The target is a type II toxin-antitoxin system HicB family antitoxin from Cytophagales, possibly a single domain of the protein.

Target sequence: MRPTLKASGNIQSGGNQANFENIPIFVLQEGNAIIYYSPVFDLSGYGNTENEARESLKVAIEEFFRYTMNKKTLEAELSRLGWTKLKRKKKFVQLAMTDMIKNHAYLSEIINEYDFRKQTMPVAIPA

Starting minibinder sequence: SEEEREALREILREAGLSEEEIEELLSRAREVYVLKVPSESKDVLIKLLDAGVEVKVVKREDYPIVILMPPGEISEETEEIIKEAARSR

Folding the sequences together gives this model.
Amino acid sequence: MRPTLKASGNIQSGGNQANFENIPIFVLQEGNAIIYYSPVFDLSGYGNTENEARESLKVAIEEFFRYTMNKKTLEAELSRLGWTKLKRKKKFVQLAMTDMIKNHAYLSEIINEYDFRKQTMPVAIPA
Amino acid sequence: SEEEREALREILREAGLSEEEIEELLSRAREVYVLKVPSESKDVLIKLLDAGVEVKVVKREDYPIVILMPPGEISEETEEIIKEAARSR
Repeated sequence: MRPTLKASGNIQSGGNQANFENIPIFVLQEGNAIIYYSPVFDLSGYGNTENEARESLKVAIEEFFRYTMNKKTLEAELSRLGWTKLKRKKKFVQLAMTDMIKNHAYLSEIINEYDFRKQTMPVAIPA
Repeated sequence: SEEEREALREILREAGLSEEEIEELLSRAREVYVLKVPSESKDVLIKLLDAGVEVKVVKREDYPIVILMPPGEISEETEEIIKEAARSR
């Protein structure tokens, strides 16, 4: 029950491939910009349309993975972002929403002050 | 049914959604739940955000309106959270 509600993922191929699912995305408007924010990576995308903002966030996430994979720091950075490694050291899971709100002031601001949509998306980084 | 869809449109209009927003929601969601969650019941909102369903939150004068768009049948856990929200008005 609870594991199906959390973001999770695996790192494969010697640390060069990743597949994550149920990544939470918060969609809001600030001024004229549409913002896509993912607290589990603490990354945002922006644009004048939802498609632009989504692509902006997707690029930011891909760059995060590429950079940390190349530096061999991906697991350390995921740990810093609040991901916990479970079972066999290959599977990562995210914090519960209550913990993410405590750790991310921006997420707390979004939930308390903005109209928003919350949805999920997968992330796949091929080797 | 047509009756259920019409009632849902009226509820969504009352919640403040535009006709365009309503049609977009109904075109992609099989079921929509509309909840009034008092600000003192913030823990209920947080549970809904954790429930694995798409959520839209619209701020109103004294309370948020929470719109749930599950991809299919809701889990027993999600159903209980919805019942808790309905009791907390």

Every structure here is a prediction, and every statement about binding is inferred from those predictions without any measurement.

Ile46Met + Ala51Val comes out level in the prediction with the starting design, which serves as the baseline until a variant improves on it. Both positions lie in the binder's third helix. Ile46 rests against the target's Met97, Thr98 and Ile101, while the longer methionine keeps Thr98 and Ile101 and trades Met97 for Ile111. Ala51 only grazes the target's Leu5, and valine adds an equally faint touch on Lys118. The pair seems to exchange one hydrophobic fit for a similar one, and neither replacement is kept.

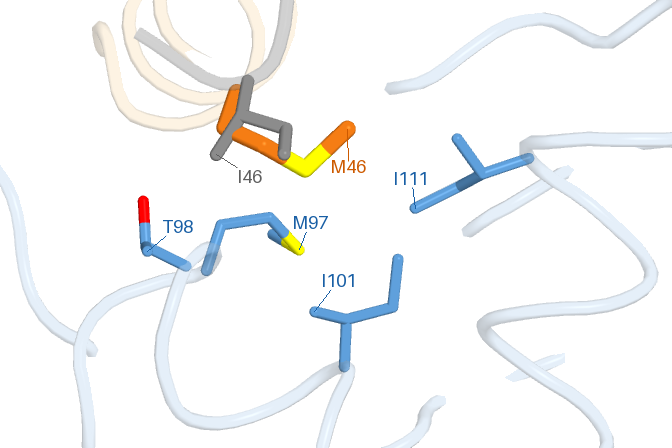
Ile46Met beside the target's Met97, Thr98, Ile101 and Ile111, with the old side chain in gray, the new one in orange and target residues in blue. These views use one predicted model apiece and draw its polar contacts as dashes; the text goes by what most predictions agree on, which may be fewer bonds.

With Ile11Arg + Lys56Leu, the design comes out ahead in the prediction. Position 11, in the binder's first helix, makes no lasting contact with the target as either residue. On the binder's second strand, Lys56 only brushes the target's Phe116 and Arg117, whereas leucine settles against Arg117. Removing a positive charge next to an arginine, and offering a nonpolar surface to the hydrocarbon part of its side chain, could explain the gain. The replacements are only tested together, however, so neither can take the credit alone. Both enter the baseline.

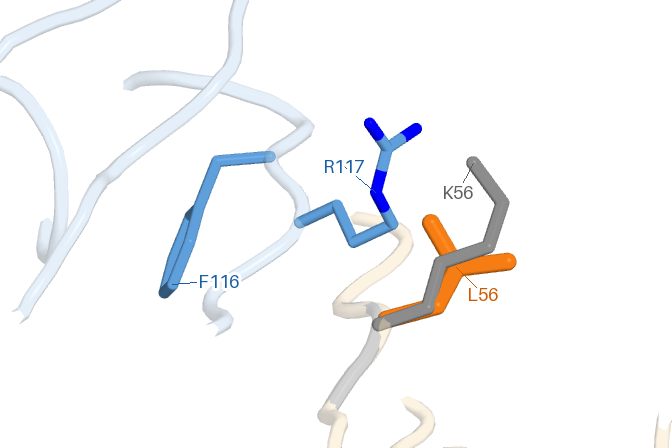
Lys56Leu with the target's Phe116 and Arg117.

Pro64Met comes out ahead of this new baseline in the prediction and is carried forward. Neither proline nor methionine at this position, in the binder's third strand, engages the target. The visible change is elsewhere, as the binder's Lys59 gains a hydrogen bond to the backbone of the target's Tyr114. Proline restricts the backbone and lacks an amide hydrogen, so replacing it may let the sheet settle in a way that positions Lys59 better.

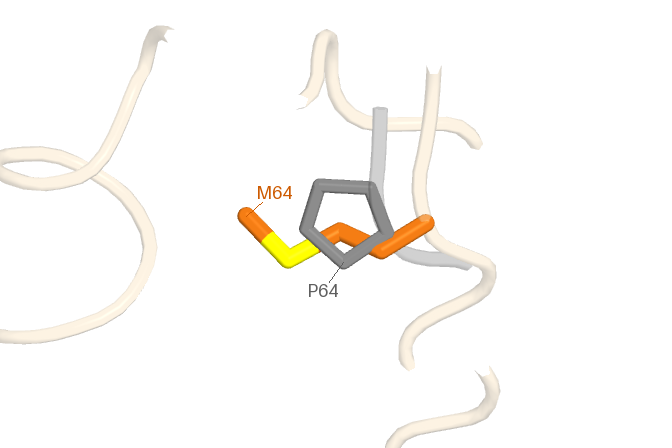
Pro64Met, with no target residue near enough to be drawn.

Ile22Val leaves the prediction essentially unchanged and is not adopted. The position belongs to the binder's second helix and stays clear of the target before and after. Valine is isoleucine shortened by one carbon, a modest change that the binder appears to absorb.

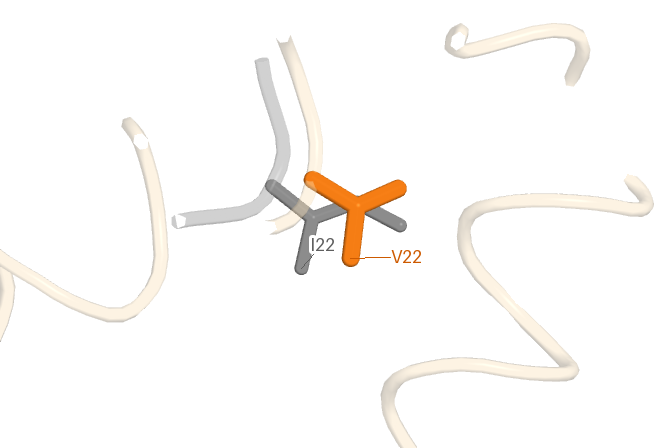
Ile22Val, with no target residue within drawing range.

The baseline also stays in place after Ser75Ala, which ties with it in the prediction. This binder loop residue has no persistent contact with the target in either form, so losing the hydroxyl removes no interaction across the interface.

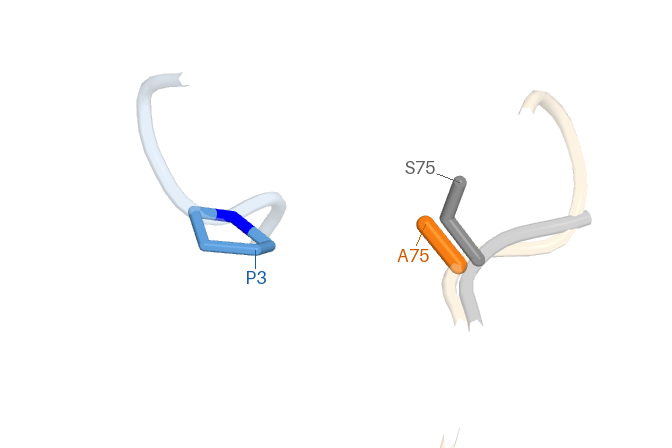
Ser75Ala with the target's Pro3.

Lys42Met comes out neither ahead nor behind in the prediction. From the binder's third helix, Lys42 donates a hydrogen bond to the target's Asn112. Methionine cannot make that bond, but it lies against the neighboring Ile111 instead. The nonpolar contact may compensate for the polar one, or the hydrogen bond may contribute little in the first place. Lysine stays.

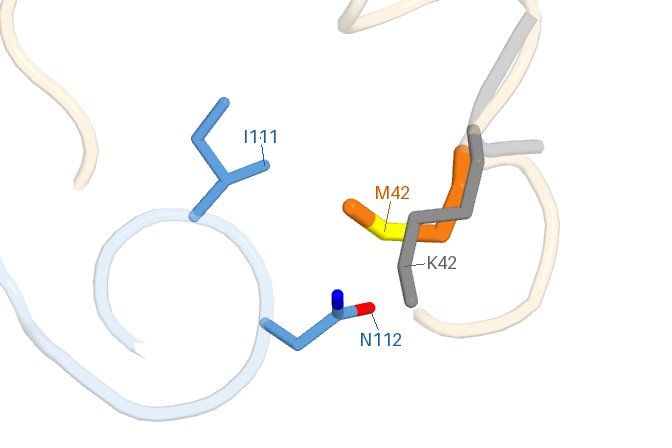
Lys42Met beside the target's Ile111 and Asn112.

Val55Trp comes out far behind in the prediction and is discarded. Val55 sits in the binder's second strand, where its backbone hydrogen-bonds to the backbone of the target's Lys118. Together with a similar bond between the binder's Val57 and the target's Phe116, this pairs a strand from each protein. With tryptophan, the binder cannot be placed reliably on the target, so there are no new contacts to interpret. A likely cause is that the large indole ring does not fit where valine does, and disturbs either the strand pairing or the binder's own packing.

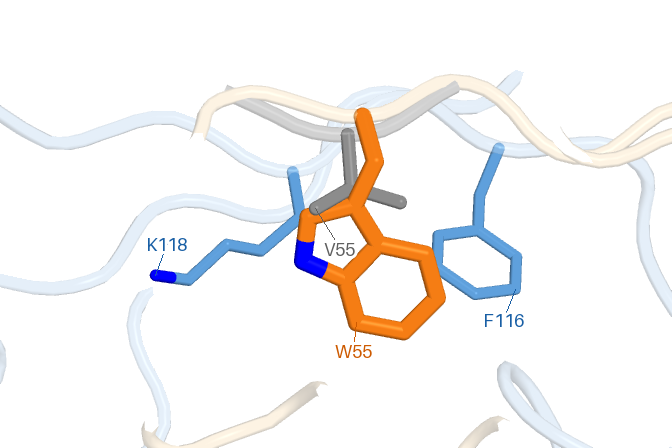
Val55Trp with the target's Phe116 and Lys118.

Further along that strand, Val58Ser makes no appreciable difference to the prediction. Valine and serine both have only a glancing contact with the target's Asp115. The polar hydroxyl finds no new bond to the target, and this side chain seems peripheral to the interface. The baseline keeps valine.

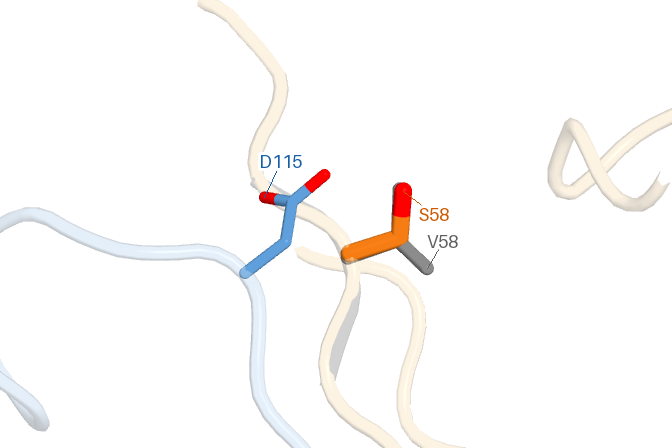
Val58Ser next to the target's Asp115.

Lys59Tyr puts the design behind the baseline in the prediction. Also on the binder's second strand, Lys59 hydrogen-bonds to the backbone of the target's Ile111, Asn112 and Tyr114, where a helix ends and gives way to a loop. Its own backbone bonds to the target's Asp115. Tyrosine preserves the bonds to Ile111 and Asp115 and leans against Ile111 and Tyr114, but the hydrogen bonds to Asn112 and Tyr114 disappear. The binder's Leu49 also loses touch with Ile111. The end of a helix exposes backbone carbonyls that suit a flexible, positively charged donor, and a rigid, neutral phenol probably serves them less well. Lysine is retained.

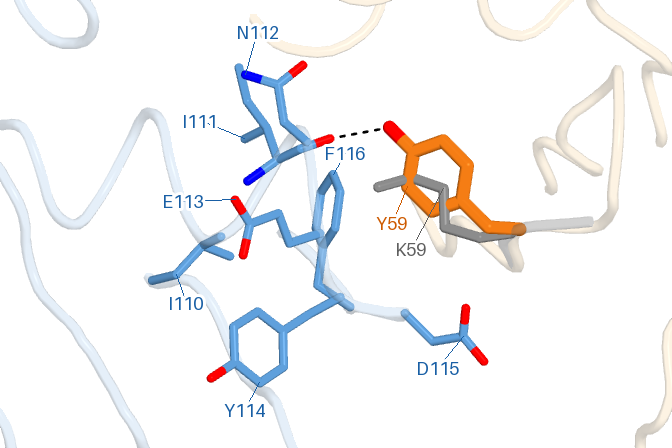
Lys59Tyr with the target segment from Ile110 to Phe116.

Glu54Ile comes out behind in the prediction and is set aside. Glu54, in the binder's second strand, lies against the target's Arg117 and Gln119 and forms a salt bridge with Arg117. Isoleucine gives up all of this and only skims Lys118. The rest of the interface shifts too. The binder's Ile46 leaves the target's Met97, and the binder's Leu49 loses both its packing and its backbone hydrogen bond with Lys118 while picking up the target's Phe26. The charge pair may therefore help hold the whole binder in position, something a nonpolar side chain cannot do in the same way.

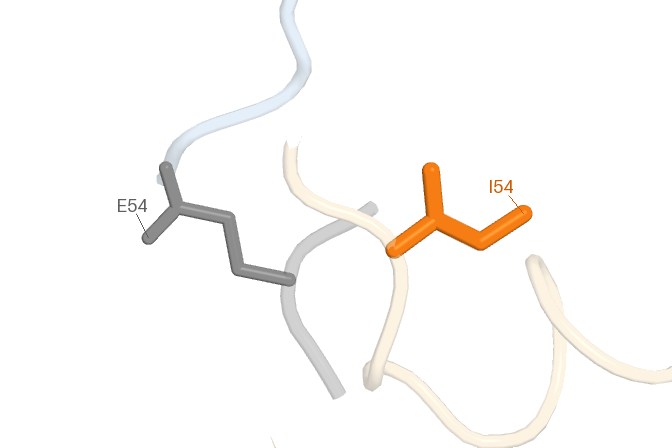
Glu54Ile with the old binder laid onto the new pose, and no target residue close enough to be drawn.

For Leu45Asn, the result is far behind the baseline in the prediction, and leucine stays. Leu45, in the binder's third helix, makes only slight contact with the target's Ile111, and asparagine makes none that lasts. The hydrogen bonds from the binder's Lys42 to the target's Asn112 and from its Lys59 to the target's Tyr114 backbone are lost as well. The faint direct contact hardly accounts for so large a drop. Leucine may instead support the helix against the rest of the binder, a job poorly suited to asparagine, which is polar and a weak helix former.

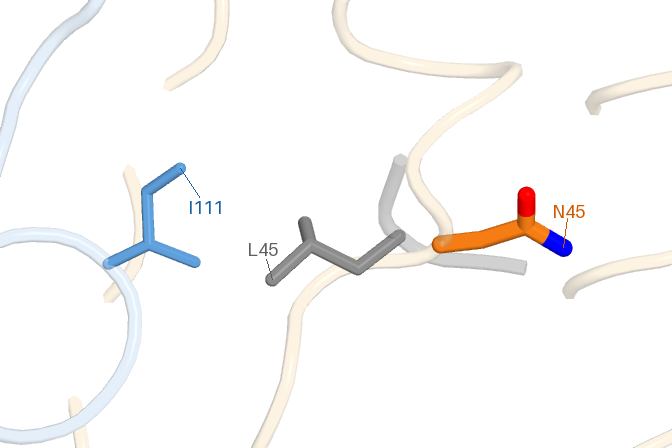
Leu45Asn near the target's Ile111.

Val55Ile comes out even with the baseline in the prediction and is not taken up. The backbone hydrogen bond from this binder position to the target's Lys118 is preserved. Like valine, isoleucine is branched at the beta carbon and well suited to a strand. Set beside the tryptophan result, this suggests that the site has room for an extra carbon but not for a bulky ring system.

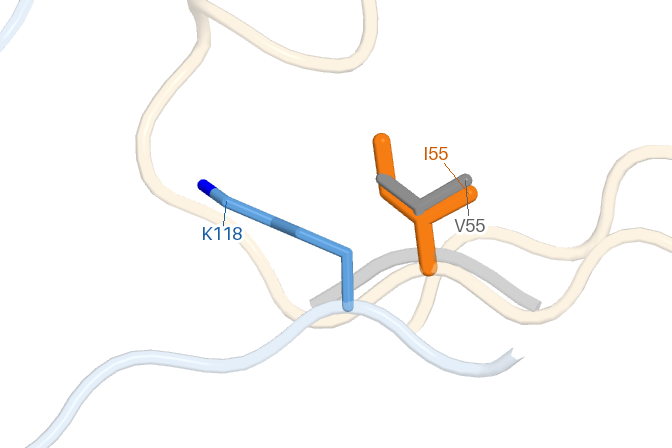
Val55Ile with the target's Lys118.

In the prediction, Leu49Trp comes out behind. Leu49 projects from the binder's third helix into a patch formed by the target's Met97, Ile111, Phe116 and Lys118, and its backbone hydrogen-bonds to Lys118. Tryptophan still touches these residues and reaches the target's Phe26, but the hydrogen bond is gone. Elsewhere, the binder's Lys42 gains contact with the target's Ile111, and the binder's Asp50 meets the target's Thr4 and forms a backbone bond with Leu5. Against those gains, the binder's Ile46 and Asp50 no longer pack with Met97, and its Lys59 loses the bond to Tyr114. The oversized ring seems to push the helix out of its seat, and the new contacts apparently do not repay the cost. The baseline keeps leucine.

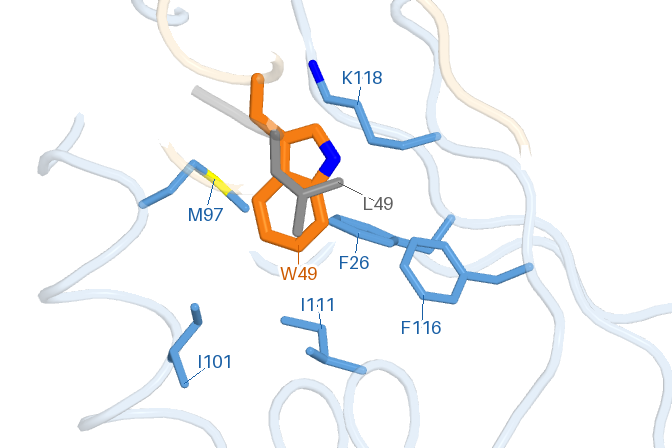
Leu49Trp among the target's Phe26, Met97, Ile101, Ile111, Phe116 and Lys118.

Lys42Phe finishes on a par with the baseline in the prediction. Like methionine at this binder position, phenylalanine gives up the hydrogen bond to the target's Asn112 and rests against Ile111. Quite different side chains thus give similar results here, which suggests a tolerant position at the rim of the interface. The replacement is not kept.

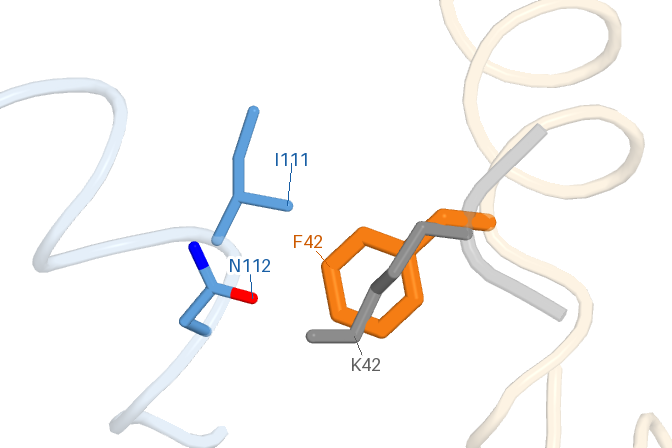
Lys42Phe beside the target's Ile111 and Asn112.

The prediction is about the same for Lys59Arg as for the baseline, so lysine remains. Arginine keeps the hydrogen bonds to the target's backbone at Ile111 and Asn112, along with the bond from its own backbone to Asp115. It lacks the bond to Tyr114 but lies along the target's Asn112, Glu113 and Tyr114. Since arginine holds level where tyrosine falls behind, a long, positively charged donor seems to matter more than the exact pattern of bonds.

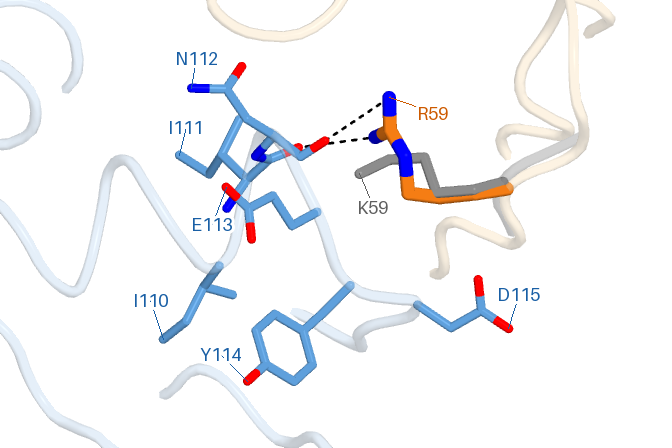
Lys59Arg with the target segment from Ile110 to Asp115.

Leu49Val holds level in the prediction and does not displace the baseline. The shorter side chain loses the target's Ile111 but keeps Met97, Phe116 and Lys118, adds Phe26, and preserves the backbone hydrogen bond to Lys118. Next door, the binder's Asp50 loses its hydrogen bond to the target's Met97 backbone. Valine appears to cover enough of the hydrophobic patch without the crowding suspected for tryptophan.

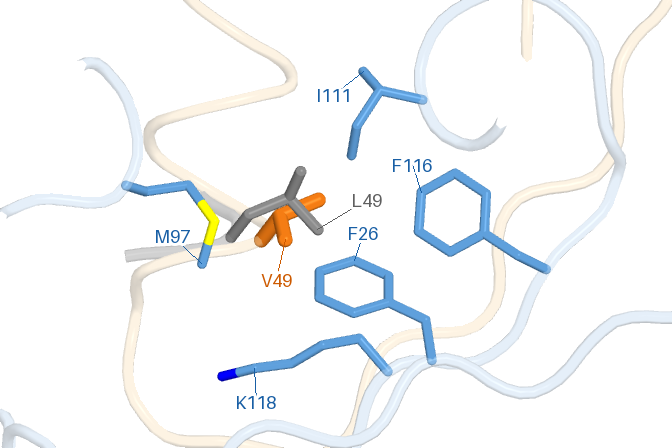
Leu49Val among the target's Phe26, Met97, Ile111, Phe116 and Lys118.

Together, Lys42Arg + Leu49Ala come out behind in the prediction, and both are dropped. Arginine has only fleeting contact with the target's Ile111 and Asn112, in place of lysine's hydrogen bond. Alanine keeps the backbone bond to the target's Lys118, but its side chain reaches only Met97, giving up the packing with Ile111, Phe116 and Lys118. An underfilled hydrophobic patch is a plausible cause, given how tolerant binder position 42 is in other variants. Neither replacement is tested alone, though, so the loss cannot be pinned on one of them.

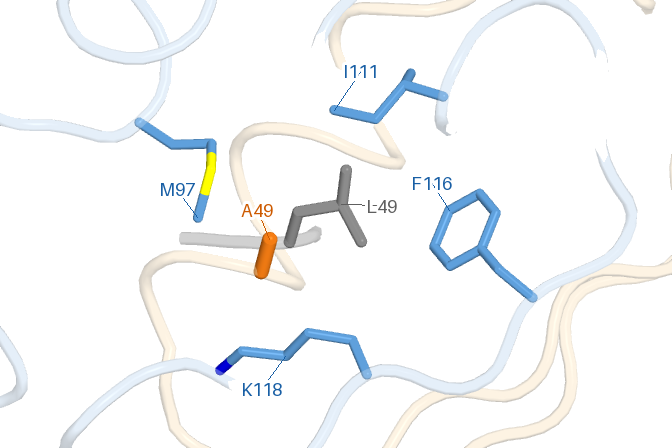
Leu49Ala with the target's Met97, Ile111, Phe116 and Lys118.

Pro70Ser comes out ahead in the prediction and joins the baseline. The position is in the binder's third strand, and neither residue has a sustained contact with the target, so the contacts do not explain the gain. As with Pro64Met, removing a proline from this strand may ease the binder's own backbone geometry.

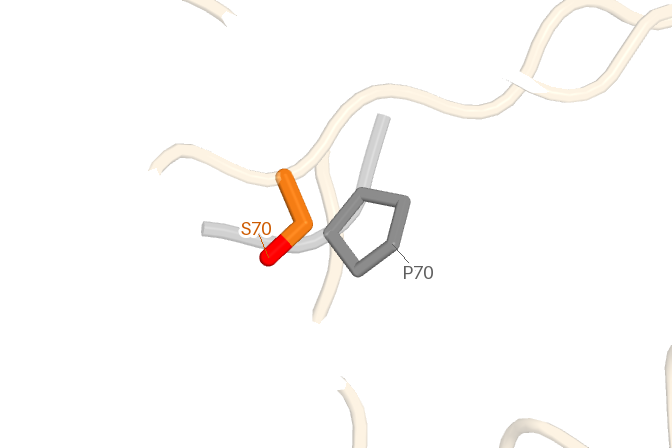
Pro70Ser, with no target residue near enough to be shown.

Asp43Glu brings no clear change in the prediction relative to the updated baseline and is not kept. Although it lies in the binder's third helix, which carries much of the interface, this position does not engage the target with either side chain. The replacement keeps the negative charge and only extends it by one carbon.

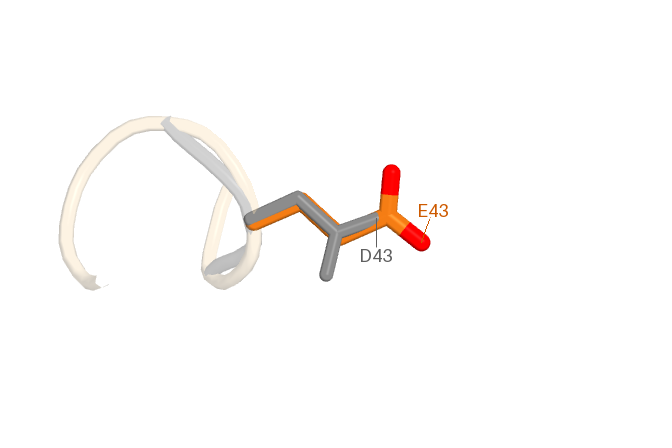
Asp43Glu, with no target residue close enough to appear.

The best design overall carries Ile11Arg + Lys56Leu + Pro64Met + Pro70Ser. It comes out far ahead of the starting design in the prediction, and its interface is modelled with confidence.

Final minibinder sequence: SEEEREALRERLREAGLSEEEIEELLSRAREVYVLKVPSESKDVLIKLLDAGVEVLVVKREDYMIVILMSPGEISEETEEIIKEAARSR

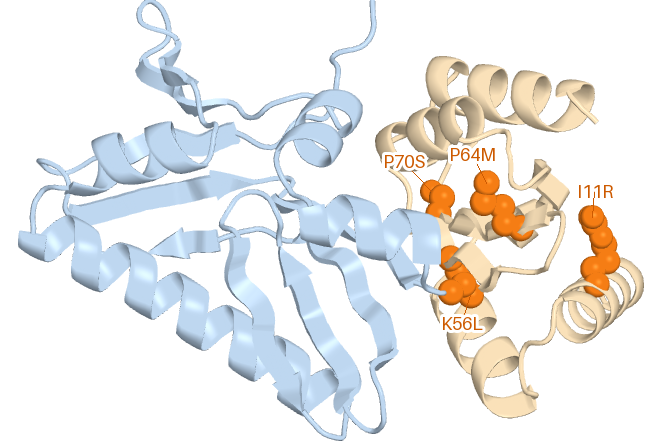
The whole final complex, with the target in pale blue, the binder in pale orange and the side chains that differ from the start as orange spheres.

For this target, the predictions favor a binder that pairs a strand with the target's Phe116 to Lys118 and lays a helix on the adjoining hydrophobic surface. On the binder's strand, Val55 and Val57 supply the backbone pairing, and position 55 suits a compact, branched residue such as valine or isoleucine. Position 54 favors the glutamate that bridges to the target's Arg117, over isoleucine. Leu56 lies against the same arginine, although its benefit is only seen together with Arg11. Position 59 favors lysine or arginine, which can bond to the target's backbone at the helix end around Ile111 and Asn112.

On the binder's helix, position 49 favors a medium-sized aliphatic side chain, leucine or valine, against the target's Met97, Phe116 and Lys118. The binder's Ile46 covers the target's Met97 and Ile101, and its Asp50 bonds to the Met97 backbone. Leu45 is worth keeping despite its slight contact, while position 42 accepts lysine, methionine or phenylalanine. Away from the interface, the predictions prefer methionine at 64 and serine at 70 to the original prolines. They disfavor tryptophan at 49 or 55, asparagine at 45, tyrosine at 59, and alanine at 49 combined with arginine at 42.